The target is a PIN domain-containing protein from Gammaproteobacteria.

Target sequence: MLLVEGLSPIVIADTSVLINFLAIGRMDLIKRHSCRFLITDHVRQEITEHYQEQFSRLKEALEQGILEEISVIDPEEVETFAKLTKLESFGNGECACIAVALHRSYTLAIDDKKAIKQARLSCPTISIVTTEDLMVSMIKSGLITVNEADAIKNEWASSHKFKLKIHSFSDLI

Starting binder sequence: QSPEEIIEEYIEEVERHVDRYRKRLERLAKNAESLEEFEEQFETATEQFQAILNYLKRAYGRLLEEELQ

Structure prediction before any mutation:
């Protein structure tokens, strides 16, 4: 798919997706990606509170403009956020990311299957990408090779308790 | 749904969001590295909380109007 010339799609990223790249020190991949990556202040706070080891990498990414922080202020977004906090045991970051993606028509980067199901119930045509989808896109655009992606997959599984179900990213190409 | 039930639900929602706001502020105060950082994050969190309260007031106000008419 070709993007509109001169415009990059905007991705609003949930904590779990962002942590996968922060944990292995690979925000360079996010920087080189053609999309702009945004987070909410709720996601920043979750990382600060629960992922202290990655906090310095998050600050660096924000300072360098690799990530841009936004807030959920618009009344329609606030309404969606409030409703989501009531329905499921979603974190604040997930609720904020879904609200933003729904009302701004951004691509939602999120791995949690319950959150994906909820977002699609709210908007069947919502654009959603998982960590796995982002890695596939990076391979297809030439940012990393299959071998490099598989090494990352193995590091996630062995050191960061994040296991993809595939044996190799070659299965998805 | 009676007006009393609507008011109770409204109060419960306000209380839930006050608790979430309190927890946010506690974390901001704990983690801020400077006064300037804290003030900026505090202002954003408070604006979001005020927007939530305004939403709750509108939503439950509409329900009350329907029941009292």
């Amino acid at each position: 798919m070709l993007l509109v010339e001169g415009l990059s799609p905007i991705v609003i990223a949930d904590t779990s997706v962002l942590i996968n790249f922060l944990a292995i020190g690979r925000m360079d991949l996010i920087k080189r990606h053609s999309c702009r990556f945004l987070i909410t202040d709720h996601v920043r706070q979750e990382i600060t509170e629960h992922y202290q080891e990655q906090f310095s990498r998050l600050k660096e990414a924000l300072e360098q403009g690799i990530l841009e922080e936004i807030s959920v202020i618009d009344p329609e977004e606030v309404e969606t956020f409030a409703k989501l906090t009531k329905l499921e045991s979603f974190g604040n970051g997930e609720c904020a990311c879904i609200a933003v993606a729904l009302h701004r028509s951004y691509t939602l980067a999120i791995d949690d299957k319950k959150a994906i199901k909820q977002a699609r119930l709210s908007c069947p045509t919502i654009s959603i990408v998982t960590t796995e989808d982002l890695m596939v896109s990076m391979i297809k655009s030439g940012l990393i090779t299959v071998n490099e992606a598989d090494a990352i997959k193995n590091e996630w599984a062995s050191s960061h308790k994040f296991k993809l179900k595939i044996h190799s990213f070659s299965d998805l190409i | 749904q009676s007006p009393e039930e609507i008011i109770e639900e409204y109060i419960e929602e306000v209380e839930r969001h006050v608790d979430r706001y309190r927890k946010r502020l506690e974390r901001l105060a704990k983690n801020a590295e400077s006064l300037e950082e804290f003030e900026e994050q505090f202002e954003t969190a408070t604006e979001q909380f005020q927007a939530i309260l305004n939403y709750l007031k509108r939503a439950y106000g509409r329900l009350l109007e329907e029941e009292l008419q």

Every structure and outcome described here is a prediction, and none comes from an experiment.

The first mutant changes binder Arg27 to Ser and Gln41 to Asn. Arg27 lies against the target's Gln45 and forms a salt bridge with its Glu49, while Gln41 rests on target Arg44. Predicted affinity improves, and this becomes the working design. Ser27 hydrogen-bonds to Glu49, Asn41 to Arg44, and binder Leu28 settles against Gln45. Short polar side chains may make these bonds at little cost in flexibility.

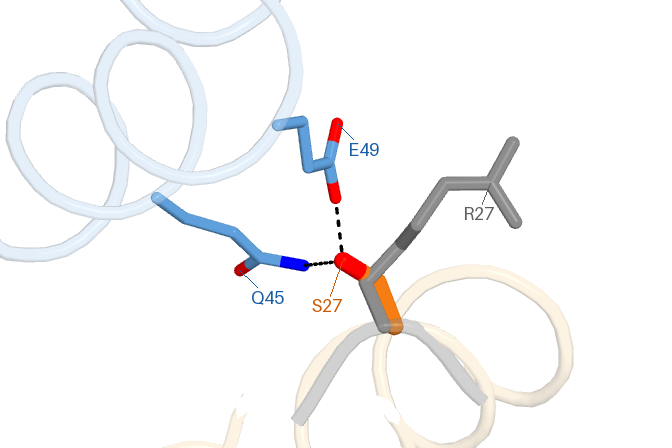
Arg27 to Ser beside target Gln45 and Glu49, with the old side chain gray, the new one orange and target residues blue. Throughout, dashed lines are the polar contacts of just the one model drawn; a bond that most other predictions lack is treated as absent in the text.

Next come Glu39 to Gln and Glu47 to Pro, both in the binder's second helix. Glu39 has no lasting partner, and Glu47 touches target Ile73. With these changes introduced, binding is predicted to weaken sharply, and the binder cannot be placed reliably. Proline lacks a backbone amide hydrogen and probably disturbs the helix.

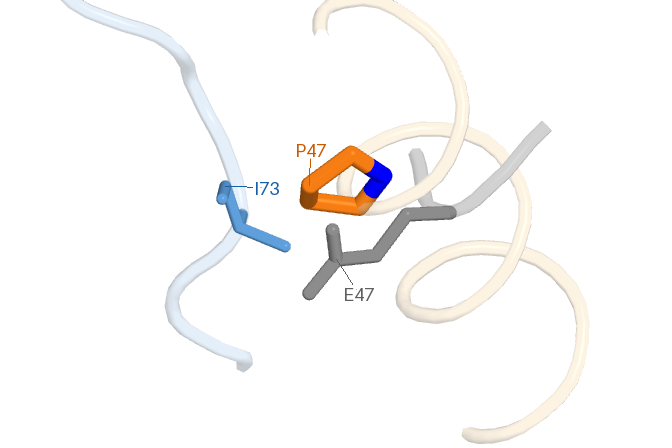
Glu47 to Pro, overlaid on the earlier pose, near target Ile73.

Another mutant combines Leu28 to Asn, Asn31 to Thr, Gln48 to Ile and Tyr55 to Lys. On the target, Leu28 touches Gln45, Asn31 touches Thr48, Gln48 hydrogen-bonds to Asp41 and the Val72 backbone, and Tyr55 covers Glu79, Ala82 and Lys83. The set is strongly unfavorable for predicted binding. No trustworthy arrangement emerges; losing the glutamine's hydrogen bonds or the tyrosine's broad face could each contribute.

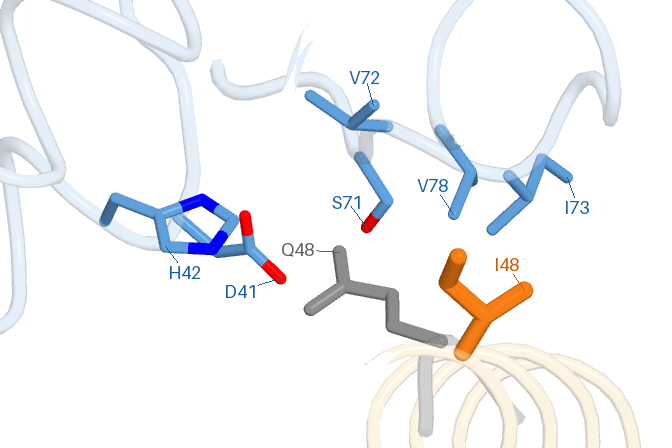
Gln48 to Ile among target Asp41, His42, Val72 and Ile73.

Leu28 to Ala is then paired with Ala51 to Thr. The original residues sit against target Gln45 and Val78, respectively. Carrying both changes, the modelled complex appears far less stable than the working design, and its geometry is uncertain. Alanine may leave a gap at position 28, while branched threonine may crowd Val78.

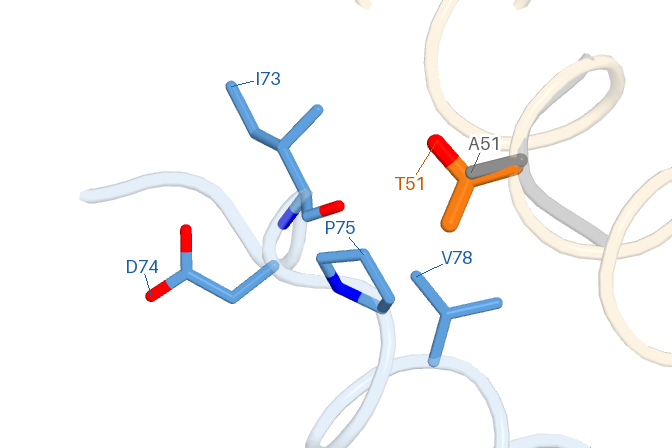
Ala51 to Thr, overlaid on the earlier pose, near target Ile73, Pro75 and Val78.

Glu13 to Ser, Ala51 to Val and Ile52 to Tyr follow. Glu13 touches target Lys86, Ala51 and Ile52 share target Val78, and Ile52 also meets target Phe81. Computed affinity declines steeply, with no dependable placement to inspect. Enlarging two neighbors over the same hydrophobic patch plausibly holds the helix away from it.

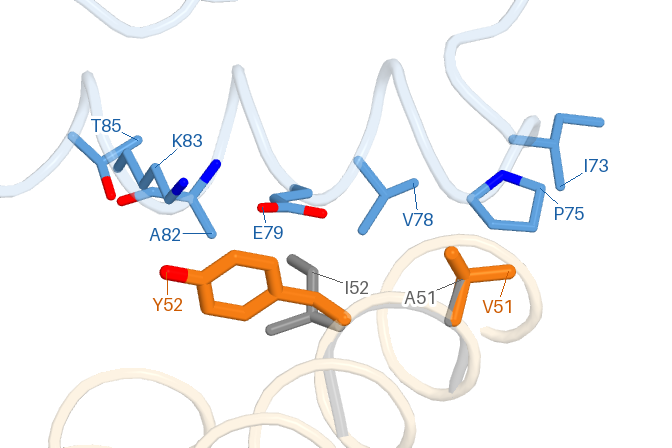
Ile52 to Tyr and Ala51 to Val, overlaid on the earlier pose, near target Val78, Glu79 and Ala82.

The next changes are Glu13 to Met and Glu47 to Asp, at positions touching target Lys86 and Ile73, respectively. If both are made, binding is expected to be much weaker. The binder's position is unresolved. Methionine removes a negative charge near the lysine, and aspartate is a poorer helix former than glutamate, but neither is established as the cause.

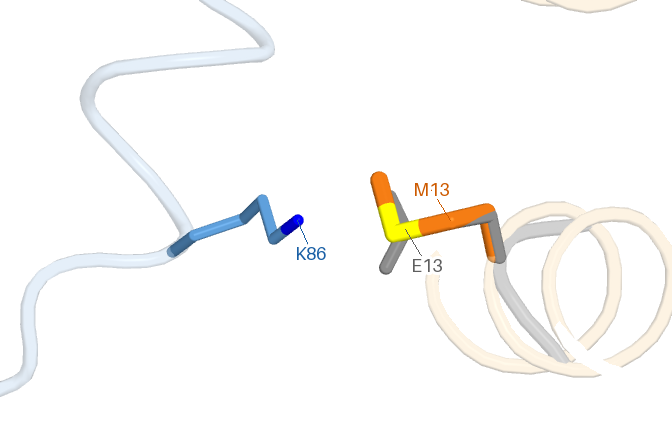
Glu13 to Met, overlaid on the earlier pose, beside target Lys86.

On the binder's first helix, a mutant changes Arg16 to Ala, His17 to Phe and Arg20 to Glu. Across the interface, Arg16 engages Thr85 and Lys86, His17 touches Ala82, and Arg20 touches Thr85 and hydrogen-bonds to Asn92. The combination is very unfavorable for modelled binding. Phe17 keeps Ala82 and Glu20 keeps Asn92, but Ala16 falls out of contact. That loss, perhaps with the charge reversal at position 20, seems to outweigh a new salt bridge from binder Glu13 to Lys86.

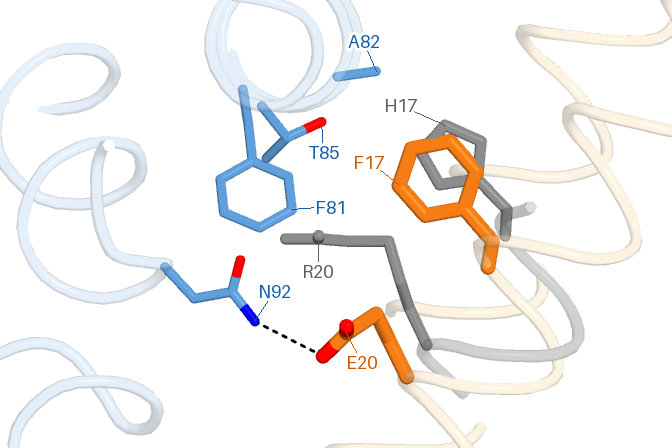
Arg20 to Glu and His17 to Phe facing target Phe81, Ala82, Thr85 and Asn92.

Glu13 to Lys and Ala51 to Asp alter the residues resting on target Lys86 and Val78, respectively. With this pair, the predicted complex looks much less stable and has no well-defined arrangement. Both changes are chemically suspect: one puts a positive charge beside a lysine, the other a carboxylate against a hydrophobic side chain.

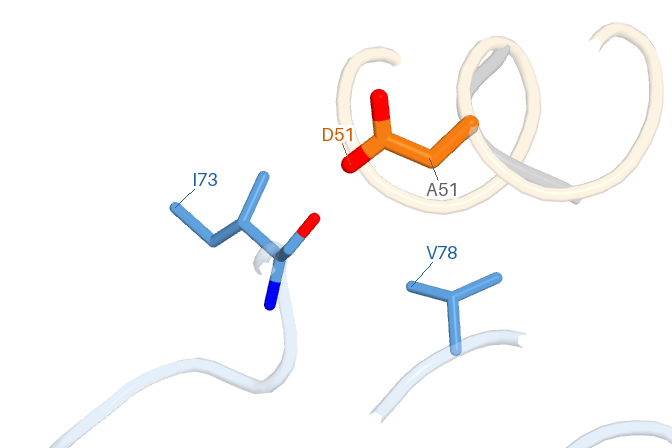
Ala51 to Asp, overlaid on the earlier pose, near target Ile73 and Val78.

Arg16 to Leu comes with Ser27 to Asn. Arg16 hydrogen-bonds to target Thr85 and leans on Lys86, while Ser27 bonds to target Glu49. Predicted affinity declines from the working design. Leu16 finds no steady partner, Asn27 trades Glu49 for target Gln45 and Thr48, and binder Arg24 and Leu28 give up contacts with Gln45. The new interactions apparently do not repay those lost.

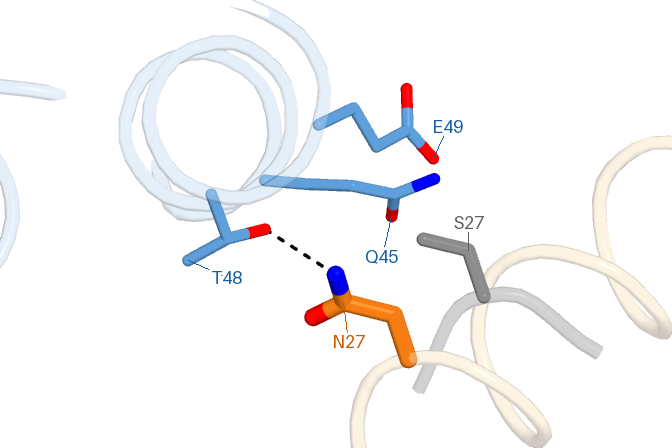
Ser27 to Asn beside target Gln45, Thr48 and Glu49.

The next mutant changes Arg24 to Tyr and Gln48 to Val. Arg24 forms a salt bridge with target Asp41 and hydrogen-bonds to His42 and Gln45; Gln48 bonds to the same aspartate and the target's Val72 backbone. Once these changes are introduced, binding is predicted to weaken greatly. No reliable placement remains, probably because neither replacement can sustain the polar network around Asp41.

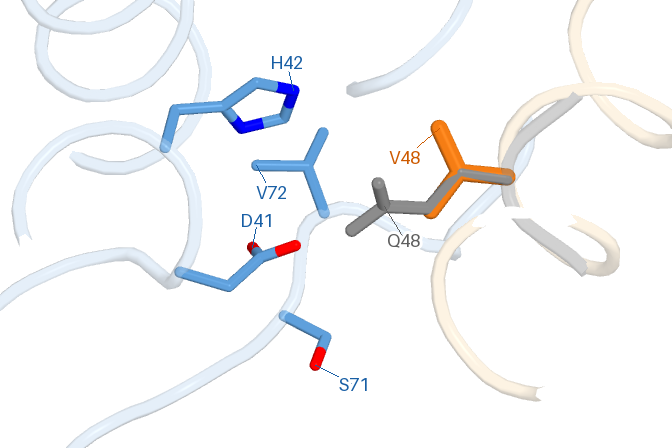
Gln48 to Val, overlaid on the earlier pose, near target Asp41, His42, Ser71 and Val72.

Asn31 to Phe is tried with Thr44 to Lys. Asn31 rests on target Thr48, and Thr44 only grazes target Asp41 and Ser71. The pair is favorable for predicted binding and enters the working design. Phe31 spreads across target Thr48, Glu49 and Gln52, while Lys44 makes a salt bridge with target Glu69. Both reach surface their shorter predecessors miss, so either could supply the gain.

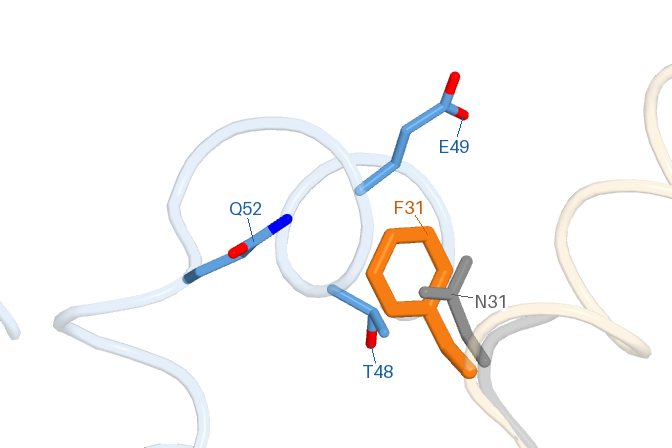
Asn31 to Phe against target Thr48, Glu49 and Gln52.

From there, the changes are Leu28 to Tyr and Gln48 to Leu. At this stage Leu28 touches target Gln45 and Gln48 lies against target Val72. Carrying them, the computed complex appears far less stable, and its contacts cannot be read with confidence. Isoleucine, valine and leucine at position 48 have now all accompanied large losses, suggesting that the site prefers glutamine's polar tip.

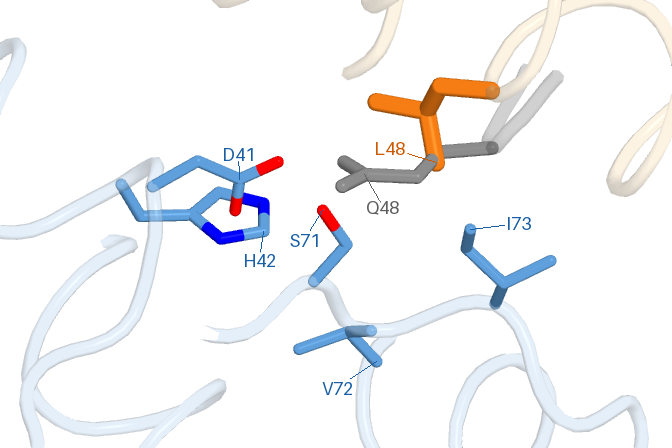
Gln48 to Leu among target Asp41, His42, Ser71 and Val72.

Another mutant takes Arg16 to Phe, His17 to Phe and Leu28 to Tyr. On the target, Arg16 bonds to Thr85 and touches Lys86, His17 meets Ala82, and Leu28 meets Gln45. Predicted affinity improves, and all three changes are kept. Phe16 covers Thr85 and Lys86, Phe17 spans Ala82 and Lys86, and Tyr28 retains Gln45. A ring at position 16 seems to preserve packing that alanine and leucine cannot. Tyr28 is tolerated here, which points toward Leu48 as the previous mutant's problem.

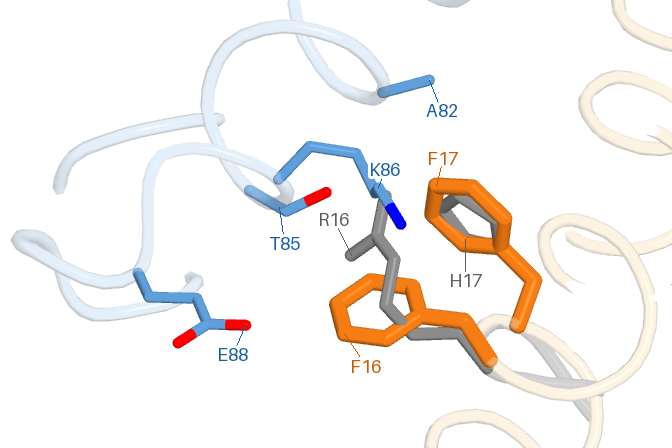
Arg16 to Phe and His17 to Phe beside target Ala82, Thr85, Lys86 and Glu88.

Phe17 to Tyr, Arg24 to Ser, Tyr28 to His and Glu33 to Lys come together. Their original target partners are Ala82 and Lys86 for Phe17; Asp41, His42 and Gln45 for Arg24; Gln45 for Tyr28; and Lys59, through a salt bridge, for Glu33. With these introduced, binding is expected to weaken markedly. The binder shifts: Tyr17 meets target Phe81 and Thr85, Ser24 holds only Asp41, His28 turns to Arg44 and Lys33 to Glu63. Binder Phe16 and Arg20 lose their contacts, so the removed salt bridges may help set the binder's alignment.

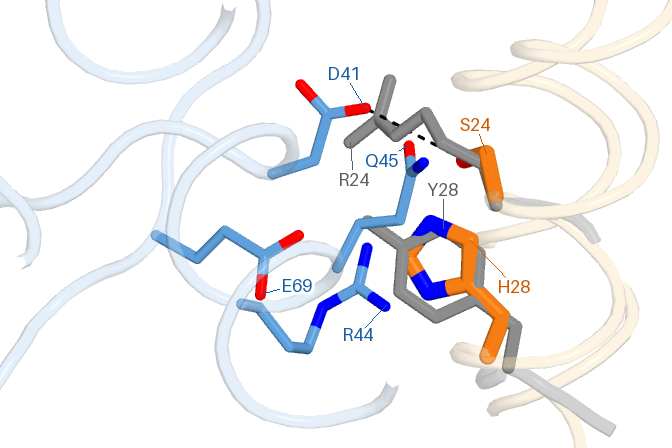
Arg24 to Ser and Tyr28 to His, with the old binder overlaid on the new pose, near target Asp41, Arg44 and Gln45.

Next are Glu13 to Asp, Arg20 to His, Phe31 to His and Glu43 to Ala. Glu13 pairs with target Lys86, Arg20 bonds to target Asn92, Phe31 covers target Thr48, Glu49 and Gln52, and Glu43 has no regular partner. The set is favorable for modelled binding and becomes the working design. Asp13 keeps the salt bridge, His31 releases Gln52, and Ala43 stays out of contact. His20 keeps its hydrogen bond while packing against target Phe81 and Asn92, a plausible source of the gain, though no mutant isolates it.

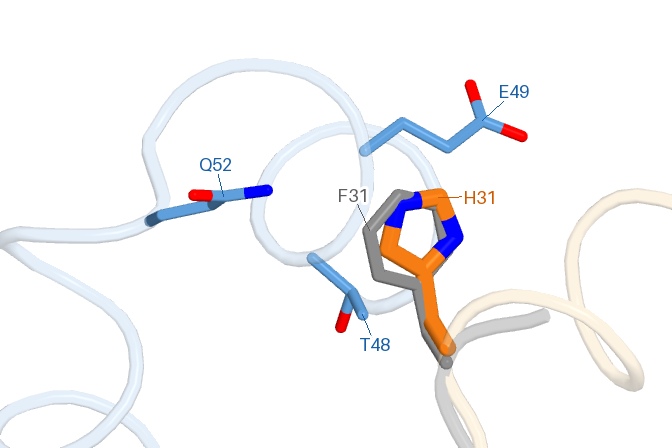
Phe31 to His beside target Thr48, Glu49 and Gln52.

Glu37 to His is combined with Glu47 to Ala. Glu37 just brushes target Phe55, and Glu47 lies on target Ile73. Carrying these, the predicted complex appears about as stable as the working design, which is retained. His37 makes no lasting contact and Ala47 only skims Ile73. That packing thus seems dispensable, and the earlier losses with proline and aspartate may reflect helix strain or their accompanying changes.

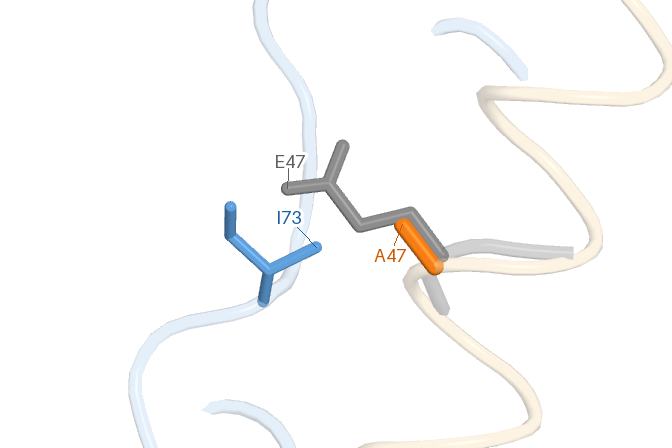
Glu47 to Ala beside target Ile73.

A further mutant changes Tyr28 to Glu, Ala51 to Gly and Tyr55 to Asn. On the target, Tyr28 touches Gln45, Ala51 touches Val78, and Tyr55 covers Glu79 and Ala82. Computed affinity falls far below the working design, and no convincing placement survives. The likely costs are lost aromatic packing and a helix loosened by glycine.

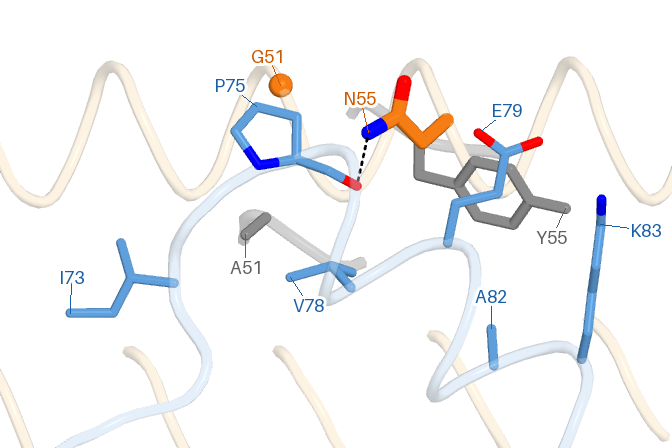
Tyr55 to Asn and Ala51 to Gly near target Val78, Glu79 and Ala82.

The best design is therefore the one that introduces Asp13, His20, His31 and Ala43, carrying forward Phe16, Phe17, Ser27, Tyr28, Asn41 and Lys44. It is predicted to bind far better than the start, with a confidently modelled interface.

Final binder sequence: QSPEEIIEEYIEDVEFFVDHYRKRLESYAKHAESLEEFEENFAKATEQFQAILNYLKRAYGRLLEEELQ

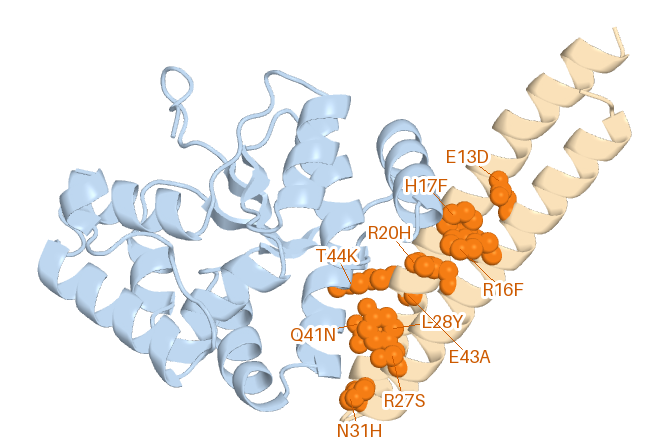
The whole final complex, with the target pale blue, the binder pale orange and side chains that differ from the start as orange spheres.

Against this target, the predictions favor a polar center flanked by close packing, although every change came in combination and individual roles remain inferences. At the center, binder Arg24 engages target Asp41, His42 and Gln45, while binder Gln48 bonds to His42 and the Val72 backbone. The target helix running from Val78 to Lys86 suits a small Ala51, a hydrophobic Ile52, rings at binder positions 16, 17, 20 and 55, and an acid at 13 opposite Lys86.

On the other flank, the predictions favor short hydrogen-bonding residues at 27 and 41, facing target Glu49 and Arg44, leucine or tyrosine at 28, and a ring at 31 over target Thr48. Binder Glu33 and Lys44 complement target Lys59 and Glu69. They disfavor aliphatic replacements for Gln48, removing Arg24, enlarging or shrinking Ala51, reversing the charges at 13 or 33, and putting proline into the second helix.